The target is an OmpR/PhoB-type domain-containing protein from Bacteroidota.

Target sequence: MKAVANKITTKKKYMTIKLKLPLHKFNAFNTAVLQYIPSFLNSNRIDIRDLPEDSRERLSRRVLLSLVEGLHLNLQKLQLKNSENISIKMSEAECIALFYLLRNIPIQAGDIFTYSIINQCIQDIHRLLIQPSYNQQASSIFKLLN

Starting minibinder sequence: SLLGRLFEQIRGQFTPEQQETLLELIREAQEEFGDERDQFYSFFNDLHDYLHEEEGMSPEEAKALVNQIHREFMRALEEERRRQ

The two are predicted to dock like this:
Amino acid sequence: MKAVANKITTKKKYMTIKLKLPLHKFNAFNTAVLQYIPSFLNSNRIDIRDLPEDSRERLSRRVLLSLVEGLHLNLQKLQLKNSENISIKMSEAECIALFYLLRNIPIQAGDIFTYSIINQCIQDIHRLLIQPSYNQQASSIFKLLN
Amino acid sequence: SLLGRLFEQIRGQFTPEQQETLLELIREAQEEFGDERDQFYSFFNDLHDYLHEEEGMSPEEAKALVNQIHREFMRALEEERRRQ
Repeated sequence: MKAVANKITTKKKYMTIKLKLPLHKFNAFNTAVLQYIPSFLNSNRIDIRDLPEDSRERLSRRVLLSLVEGLHLNLQKLQLKNSENISIKMSEAECIALFYLLRNIPIQAGDIFTYSIINQCIQDIHRLLIQPSYNQQASSIFKLLN
Repeated sequence: SLLGRLFEQIRGQFTPEQQETLLELIREAQEEFGDERDQFYSFFNDLHDYLHEEEGMSPEEAKALVNQIHREFMRALEEERRRQ
């Protein structure tokens, strides 16, 4: 048995995160987000040029841009759906990118309806991201002790 | 509180039963969030749901009403600030 190597299989736990919105809320949300994404991408492309080529910050900004470009395409596709409810399905990385994007949307006067939806999405994402799967059982134990 | 001032401004537009519901939505927002800005957004999101789902307004009518309420409140706050 001296020729058989032990294979170490690393199981990676990938989460799919879903945000579900009724169509009328999704349309308001998506209109605002799609309007903002081009200026977000342009601003970050400019900022990257001033960073050292091999810096961690430049790399993480390129990853963020790639994720937001992917979100842009996904949201454009979802814009075409006509369902009672729309689910935005994302990886954890895409969800983090969406969180940063939403927090940077400038407030527009006179549209509290849209900004209340954006704020709810920010809060929902935040709650999902601070509860990692490996802490779920520990969280349940803490609730019992309270 | 900010939501308390909002309620006093708009309560006359609602029946006593509707006013009781608005107060409940305010209490829920204040229990969920410590920050008044988050409370404010949470209230308006829930108000839209109430108007559309419970009071039978279309989504567009409910949107127009919540935006009008907010716009009038912000105008009232601005006028109070200038008088000060």

All structures and binding effects described here are computed predictions, not measurements.

## Round 1: positions 41 and 70

With Y41→I + H70→Y, the binder likely ranks below the baseline, here the starting design. On binder helix 3, the shorter I41 keeps the target's Y115, S116 and N119 but loses I112. On helix 4, Y70 still rests against target I112 and adds G110. Binder R37 also gains a hydrogen bond to target Y115, and binder R71 meets G110. These contacts do not clearly explain the decline, and neither mutation is kept.

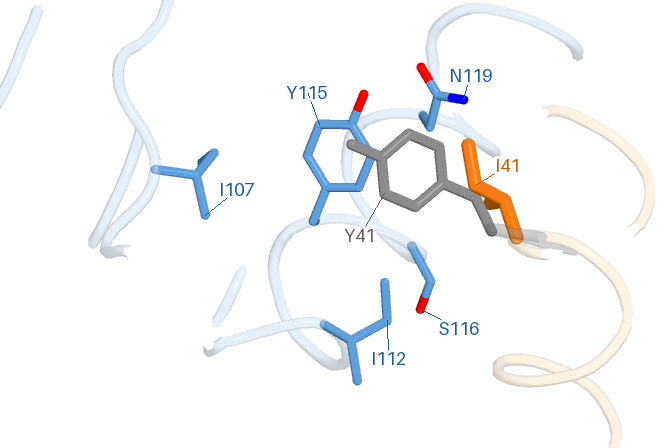
Y41→I beside target I112, Y115, S116 and N119, with the old side chain gray, the new one orange and target residues blue. Here and below, any dashes link polar atoms that lie close in one sampled model; the discussion ignores those that don't recur across predictions.

## Round 2: positions 37, 41 and 45

With R37→D + Y41→A + N45→Y, the modelled complex seems more tightly bound. Binder N45 offered a hydrogen bond to target K25; Y45 preserves it and lays its ring against K25, S116, I117 and Q120. The small A41 retains target Y115 and N119, giving up I112 and S116, while D37 loses arginine's faint contact with I107. The tyrosine's broad surface is a plausible source of the gain, though it is not tested alone. All three mutations enter the baseline.

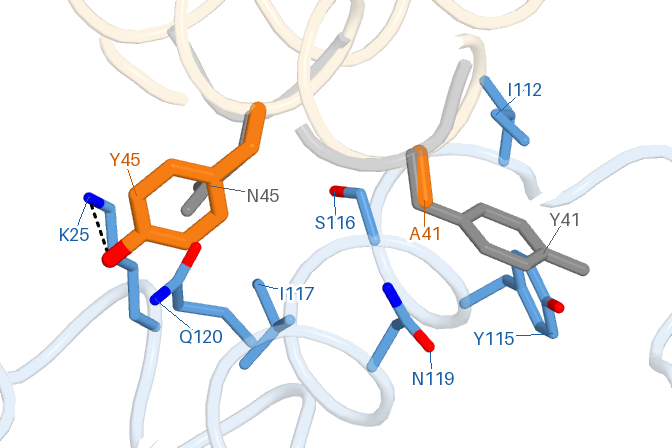
N45→Y and Y41→A with target K25, I112, Y115, S116, I117, N119 and Q120.

## Round 3: positions 33, 41 and 66

When you put F33→Y + A41→K + V66→Y into the binder, predicted affinity falls sharply. No reliable bound arrangement emerges, so only the old contacts can guide us. Binder F33, in a loop, rests on target Q123, A41 meets Y115 and N119, and V66 grazes I112 and F113. Lysine and tyrosine may crowd the spaces that alanine and valine occupy. The baseline stays.

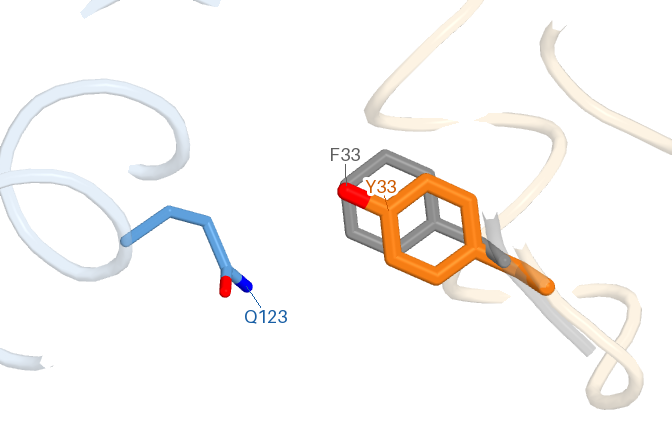
F33→Y near target Q123, overlaid on the earlier pose.

## Round 4: positions 38, 44 and 70

With D38→S + F44→M + H70→M, the binder is predicted to rank far below the baseline. Its placement becomes uncertain. In the baseline, binder F44 and H70 both press against target I112, while D38 only brushes N119 and Q123. Methionine is hydrophobic but flexible, and may reproduce the fit of those flat rings poorly. The mutations are dropped.

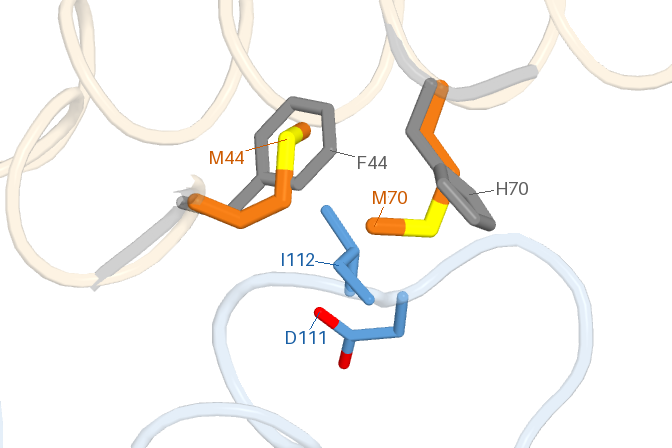
H70→M and F44→M near target D111 and I112, overlaid on the earlier pose.

## Round 5: positions 44, 48 and 49

With F44→M + H48→F + D49→Y, the complex seems much more loosely bound in the prediction, which finds no dependable pose. These helix 3 mutations alter the binder's packing against target I112 and F113 and remove the charge behind D49's salt bridge to target K25. F44→M is shared with the previous round, making it a suspect without isolating it. The baseline is unchanged.

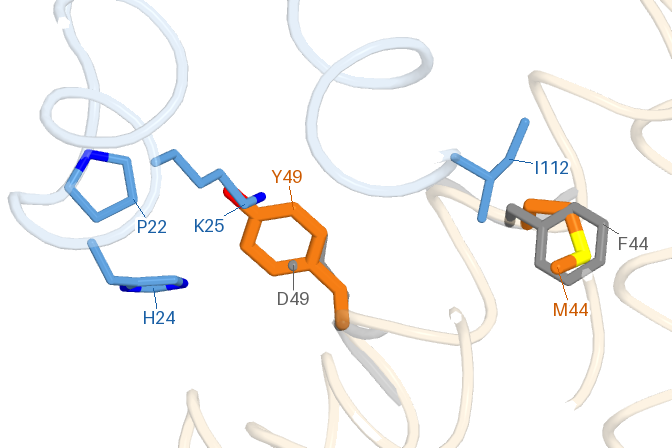
D49→Y and F44→M near target H24, K25 and I112, overlaid on the earlier pose.

## Round 6: positions 33, 41 and 44

Putting F33→W + A41→Q + F44→T into the binder lowers predicted affinity steeply. The model cannot settle how the chains meet. Threonine is small and polar, probably a poor substitute for the binder ring that covers target I112. The other mutations add bulk beside target Q123 and beside Y115 and N119, and could also contribute. None is retained.

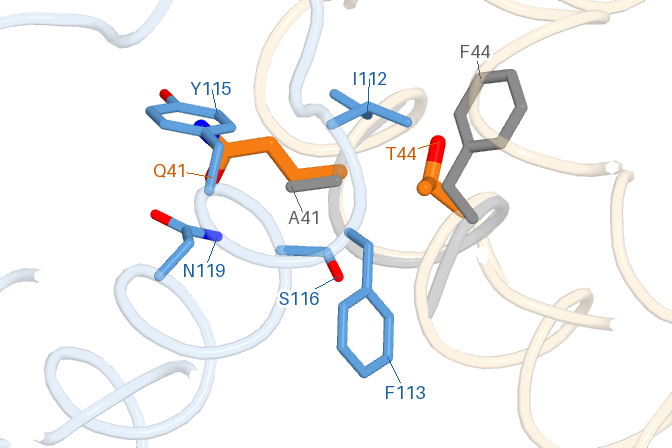
A41→Q and F44→T near target I112, Y115 and N119, overlaid on the earlier pose.

## Round 7: positions 41 and 45

With A41→N + Y45→N, the binder likely ranks far below the baseline, with no trustworthy pose. Restoring asparagine at binder position 45 removes the ring that spans target K25, S116, I117 and Q120. The starting design also has N45, but pairs it with Y41, so this face may need a large side chain at one of these positions. The baseline keeps A41 and Y45.

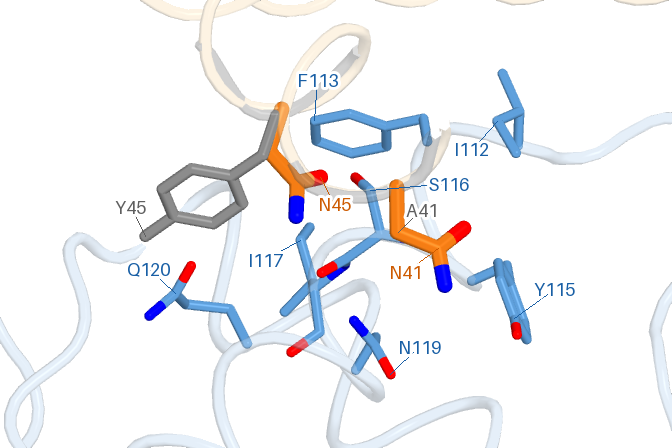
Y45→N and A41→N near target Y115, S116, I117, N119 and Q120, overlaid on the earlier pose.

## Round 8: positions 52, 67 and 70

With H52→Q + N67→Y + H70→G, the predicted complex seems far looser, and its geometry is unresolved. Binder N67 normally sits against target D111 and hydrogen-bonds to the backbone of I112 and F113, an arrangement tyrosine is unlikely to copy. Glycine removes H70's packing on target I112 and may destabilize helix 4. Binder H52 has only a marginal contact with target H24 to lose. The set is discarded.

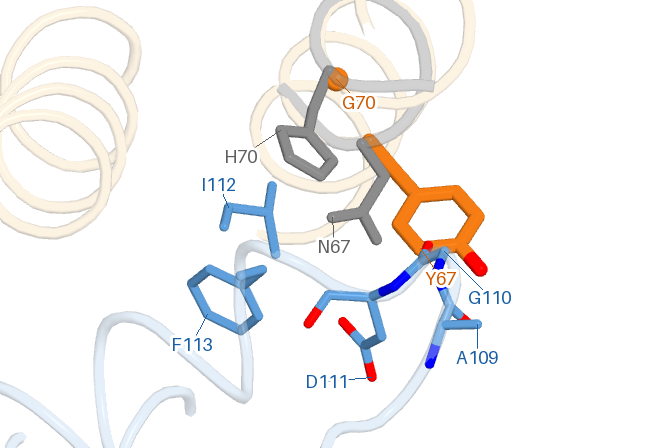
N67→Y and H70→G near target D111, I112 and F113, overlaid on the earlier pose.

## Round 9: positions 54 and 66

When you put E54→D + V66→I into the binder, predicted affinity rises. Binder V66 scarcely reaches target I112 and F113, whereas isoleucine, one carbon larger, packs against both. Position 54 has no consistent target contact before or after. Better filling of the hydrophobic patch is therefore the likelier explanation, although the mutations are not separated. Both join the baseline.

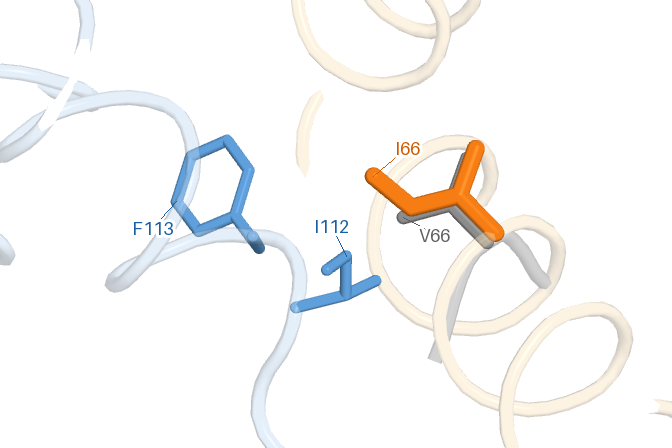
V66→I beside target I112 and F113.

## Round 10: positions 32, 33 and 49

With E32→Q + F33→N + D49→Q, the binder is expected to rank far below the baseline. On binder helix 2, Q32 loses glutamate's salt bridge to target R127. Q49 reduces the salt bridge with target K25 to a hydrogen bond, and N33 trades packing on Q123 for a hydrogen bond. Binder D38 gains a bond to target N119, while binder R71 loses one to the G110 backbone. Neutral amides appear to be weak replacements for the charges and ring, and the baseline stands.

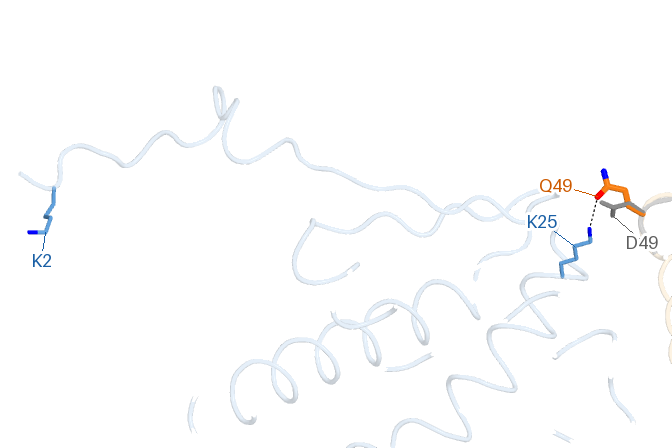
D49→Q beside target K2 and K25.

## Round 11: positions 37, 63 and 66

With D37→N + K63→G + I66→V, the modelled complex seems much less tightly bound, and no pose is convincing. Binder D37 only skims target Y115, and valine at 66 was tolerated earlier. Suspicion falls on K63→G, which removes a side chain lying against target F113 and favors helix formation less, perhaps compounding the loss of I66's reach. Nothing is carried forward.

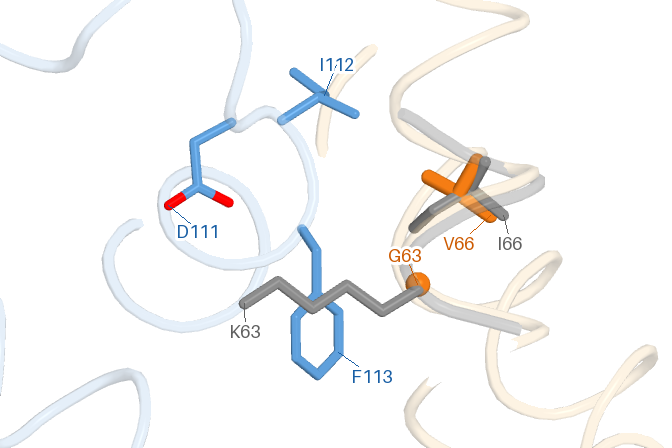
I66→V and K63→G with target D111, I112 and F113.

## Round 12: positions 37, 67 and 70

Introducing D37→I + N67→V + H70→I causes a large drop in predicted affinity. The binder's position is again uncertain. Valine's side chain cannot make binder N67's hydrogen bonds to the target backbone at I112 and F113, and isoleucine reshapes H70's contact with I112. Even beside a hydrophobic patch, exposed backbone probably needs a polar partner. The baseline remains.

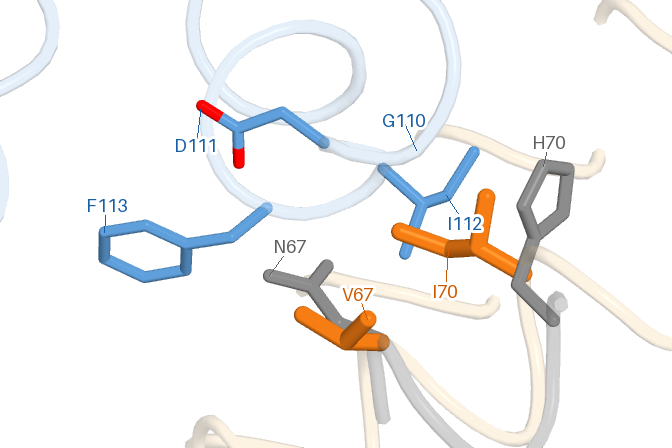
N67→V and H70→I near target G110, D111, I112 and F113, overlaid on the earlier pose.

## Round 13: positions 33, 37 and 49

With F33→M + D37→N + D49→I, the binder likely ranks far beneath the baseline and has no well-defined pose. Isoleucine cannot replace binder D49's salt bridge to target K25, and methionine removes the ring resting on Q123. Tyrosine and glutamine at 49 also accompanied large declines, suggesting that the charge matters, though other mutations were always present. These three are set aside.

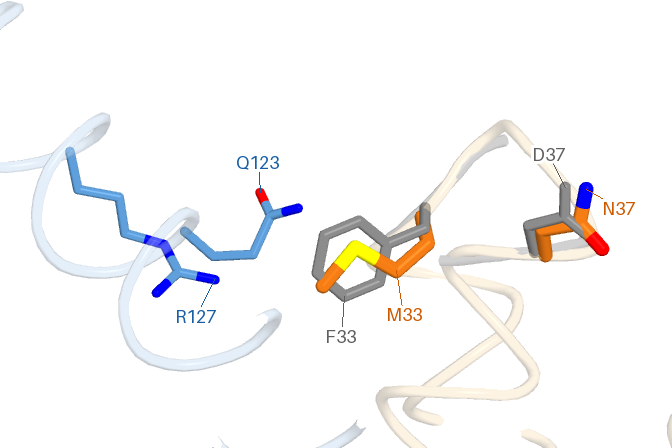
D37→N and F33→M near target Q123 and R127, overlaid on the earlier pose.

## Round 14: positions 44 and 59

With F44→N + P59→E, the computed complex seems far more loosely bound, with no clear docking arrangement. Asparagine puts a polar amide where binder F44 meets hydrophobic target I112. Glutamate replaces the proline that touches target H24 and may help shape the start of binder helix 4. Either loss could matter, and both original residues stay.

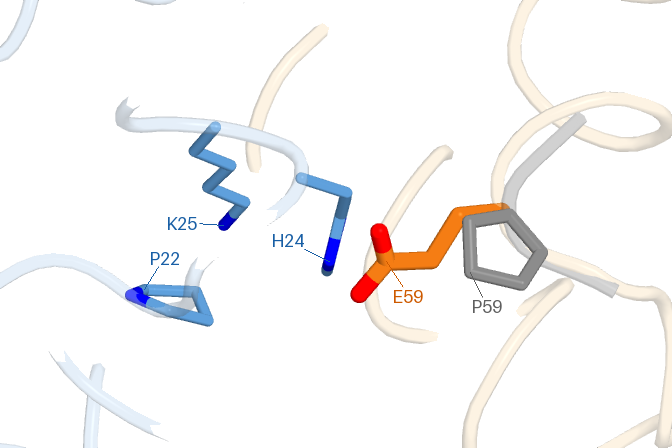
P59→E near target P22, H24 and K25, overlaid on the earlier pose.

## Round 15: positions 37 and 45

When you put D37→H + Y45→W into the binder, predicted affinity falls. Like the baseline tyrosine, W45 touches target K2, K25, S116, I117 and Q120. It adds V4 but loses the hydrogen bond to K25. Binder H37 stays marginal beside target Y115, D38 gains a bond to N119, and A41 reaches S116. The tyrosine hydroxyl may be worth more than this extra contact, although H37 could share responsibility. The baseline is retained.

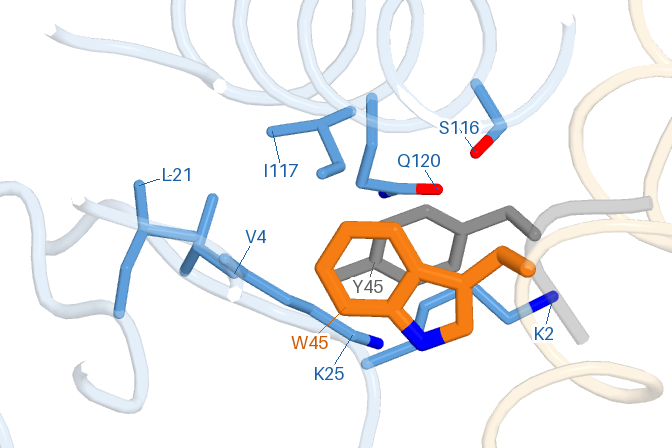
Y45→W among target K2, V4, K25, S116, I117 and Q120.

## Round 16: positions 38, 50 and 75

With D38→N + Y50→F + R75→A, the binder likely ranks above the baseline. Binder D38 makes only glancing contact with target N119 and Q123, while N38 hydrogen-bonds to both. An amide can donate as well as accept hydrogen bonds, which plausibly suits these amide partners. Positions 50 and 75 make no lasting target contact, but indirect effects remain possible. Binder R71 loses its bond to the target G110 backbone. All three mutations are adopted.

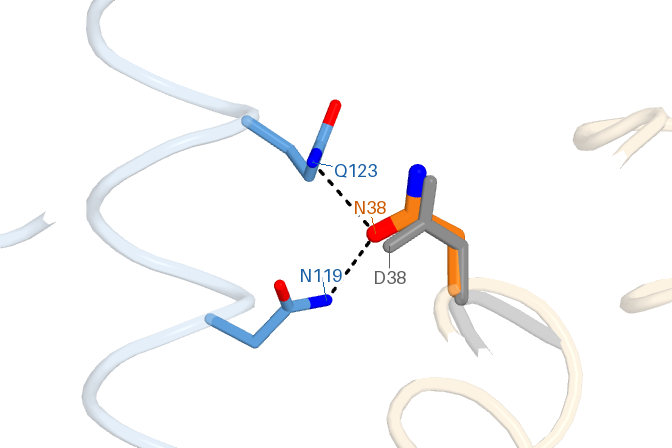
D38→N beside target N119 and Q123.

## Round 17: positions 28, 40 and 70

With E28→R + F40→I + H70→M, the complex is predicted to be much looser, and the pose is unreliable. Binder E28 lightly touches target M1 and K2, where arginine could introduce repulsion. F40 has no stable target contact, so changing it may disturb the binder's own packing. H70→M again removes a ring from target I112. The baseline holds.

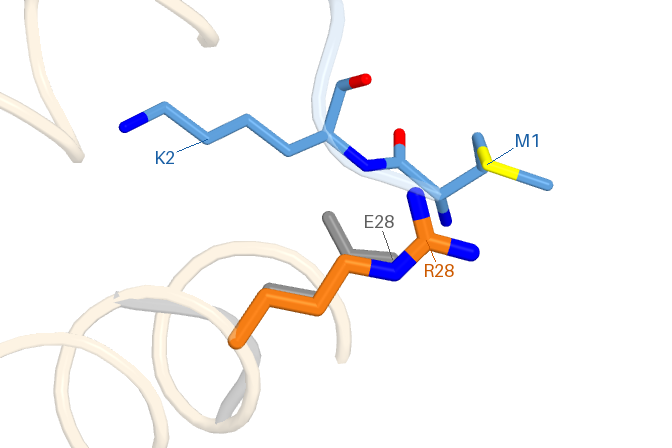
E28→R near target M1 and K2, overlaid on the earlier pose.

## Round 18: positions 24, 28 and 66

Putting E24→T + E28→K + I66→N into the binder lowers its predicted affinity. Polar N66 loses target F113 and only grazes I112, consistent with a hydrophobic residue serving better here. Binder K28 loses the faint contacts with target M1 and K2, and binder D46 also leaves K2. Position 24 has no regular target contact in either form. The mutations are not kept.

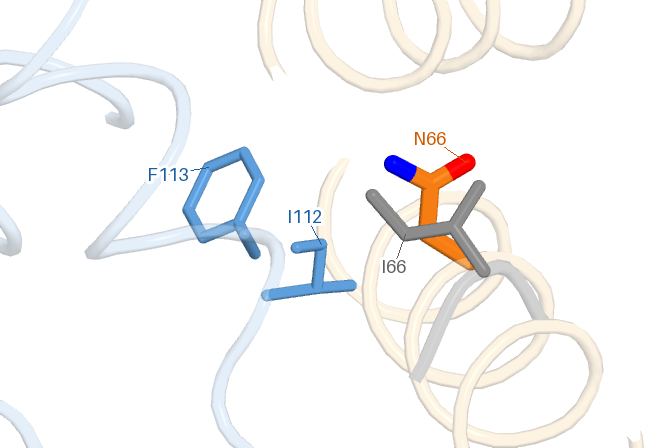
I66→N beside target I112 and F113.

## What the predictions favor

The best design is the round 16 baseline, carrying R37→D + D38→N + Y41→A + N45→Y + Y50→F + E54→D + V66→I + R75→A. It is predicted to bind far better than the starting design, with a confidently modelled interface.

Final sequence: SLLGRLFEQIRGQFTPEQQETLLELIREAQEEFGDEDNQFASFFYDLHDFLHEDEGMSPEEAKALINQIHREFMAALEEERRRQ

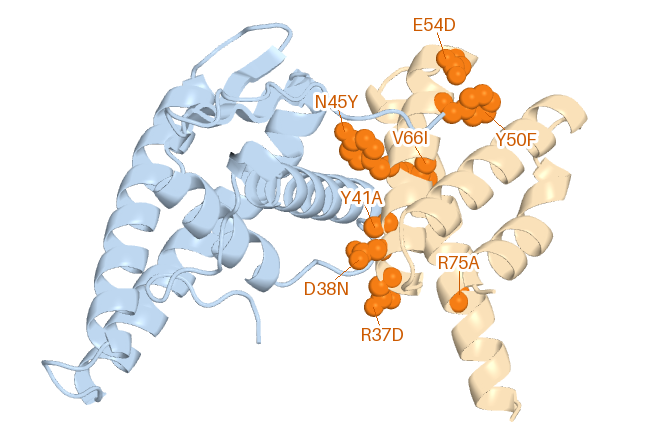
The whole final complex, with the target pale blue, the binder pale orange and side chains that differ from the start as orange spheres.

Because every round changes several residues, individual preferences remain inferences. The predictions favor close packing around target I112 and F113, supplied by binder rings F44, H48 and H70, the long K63 side chain and the hydrophobic I66. Beside them, N67 provides an amide for the target backbone.

Along the target helix from Y115 to Q123, the favored combination is a small A41, an amide at 38 for N119 and Q123, and a phenyl ring at 33. Binder Y45 combines broad packing with a hydrogen bond to target K25. Acidic residues suit the target's positive charges, with binder D49 facing K25 and E32 pairing with K2 and R127.

The predictions argue against neutralizing those acids, replacing F44 or N67, introducing glycine into helix 4, or putting a polar residue at 66. Added bulk is best reserved for places where it fills a gap while preserving existing hydrogen bonds.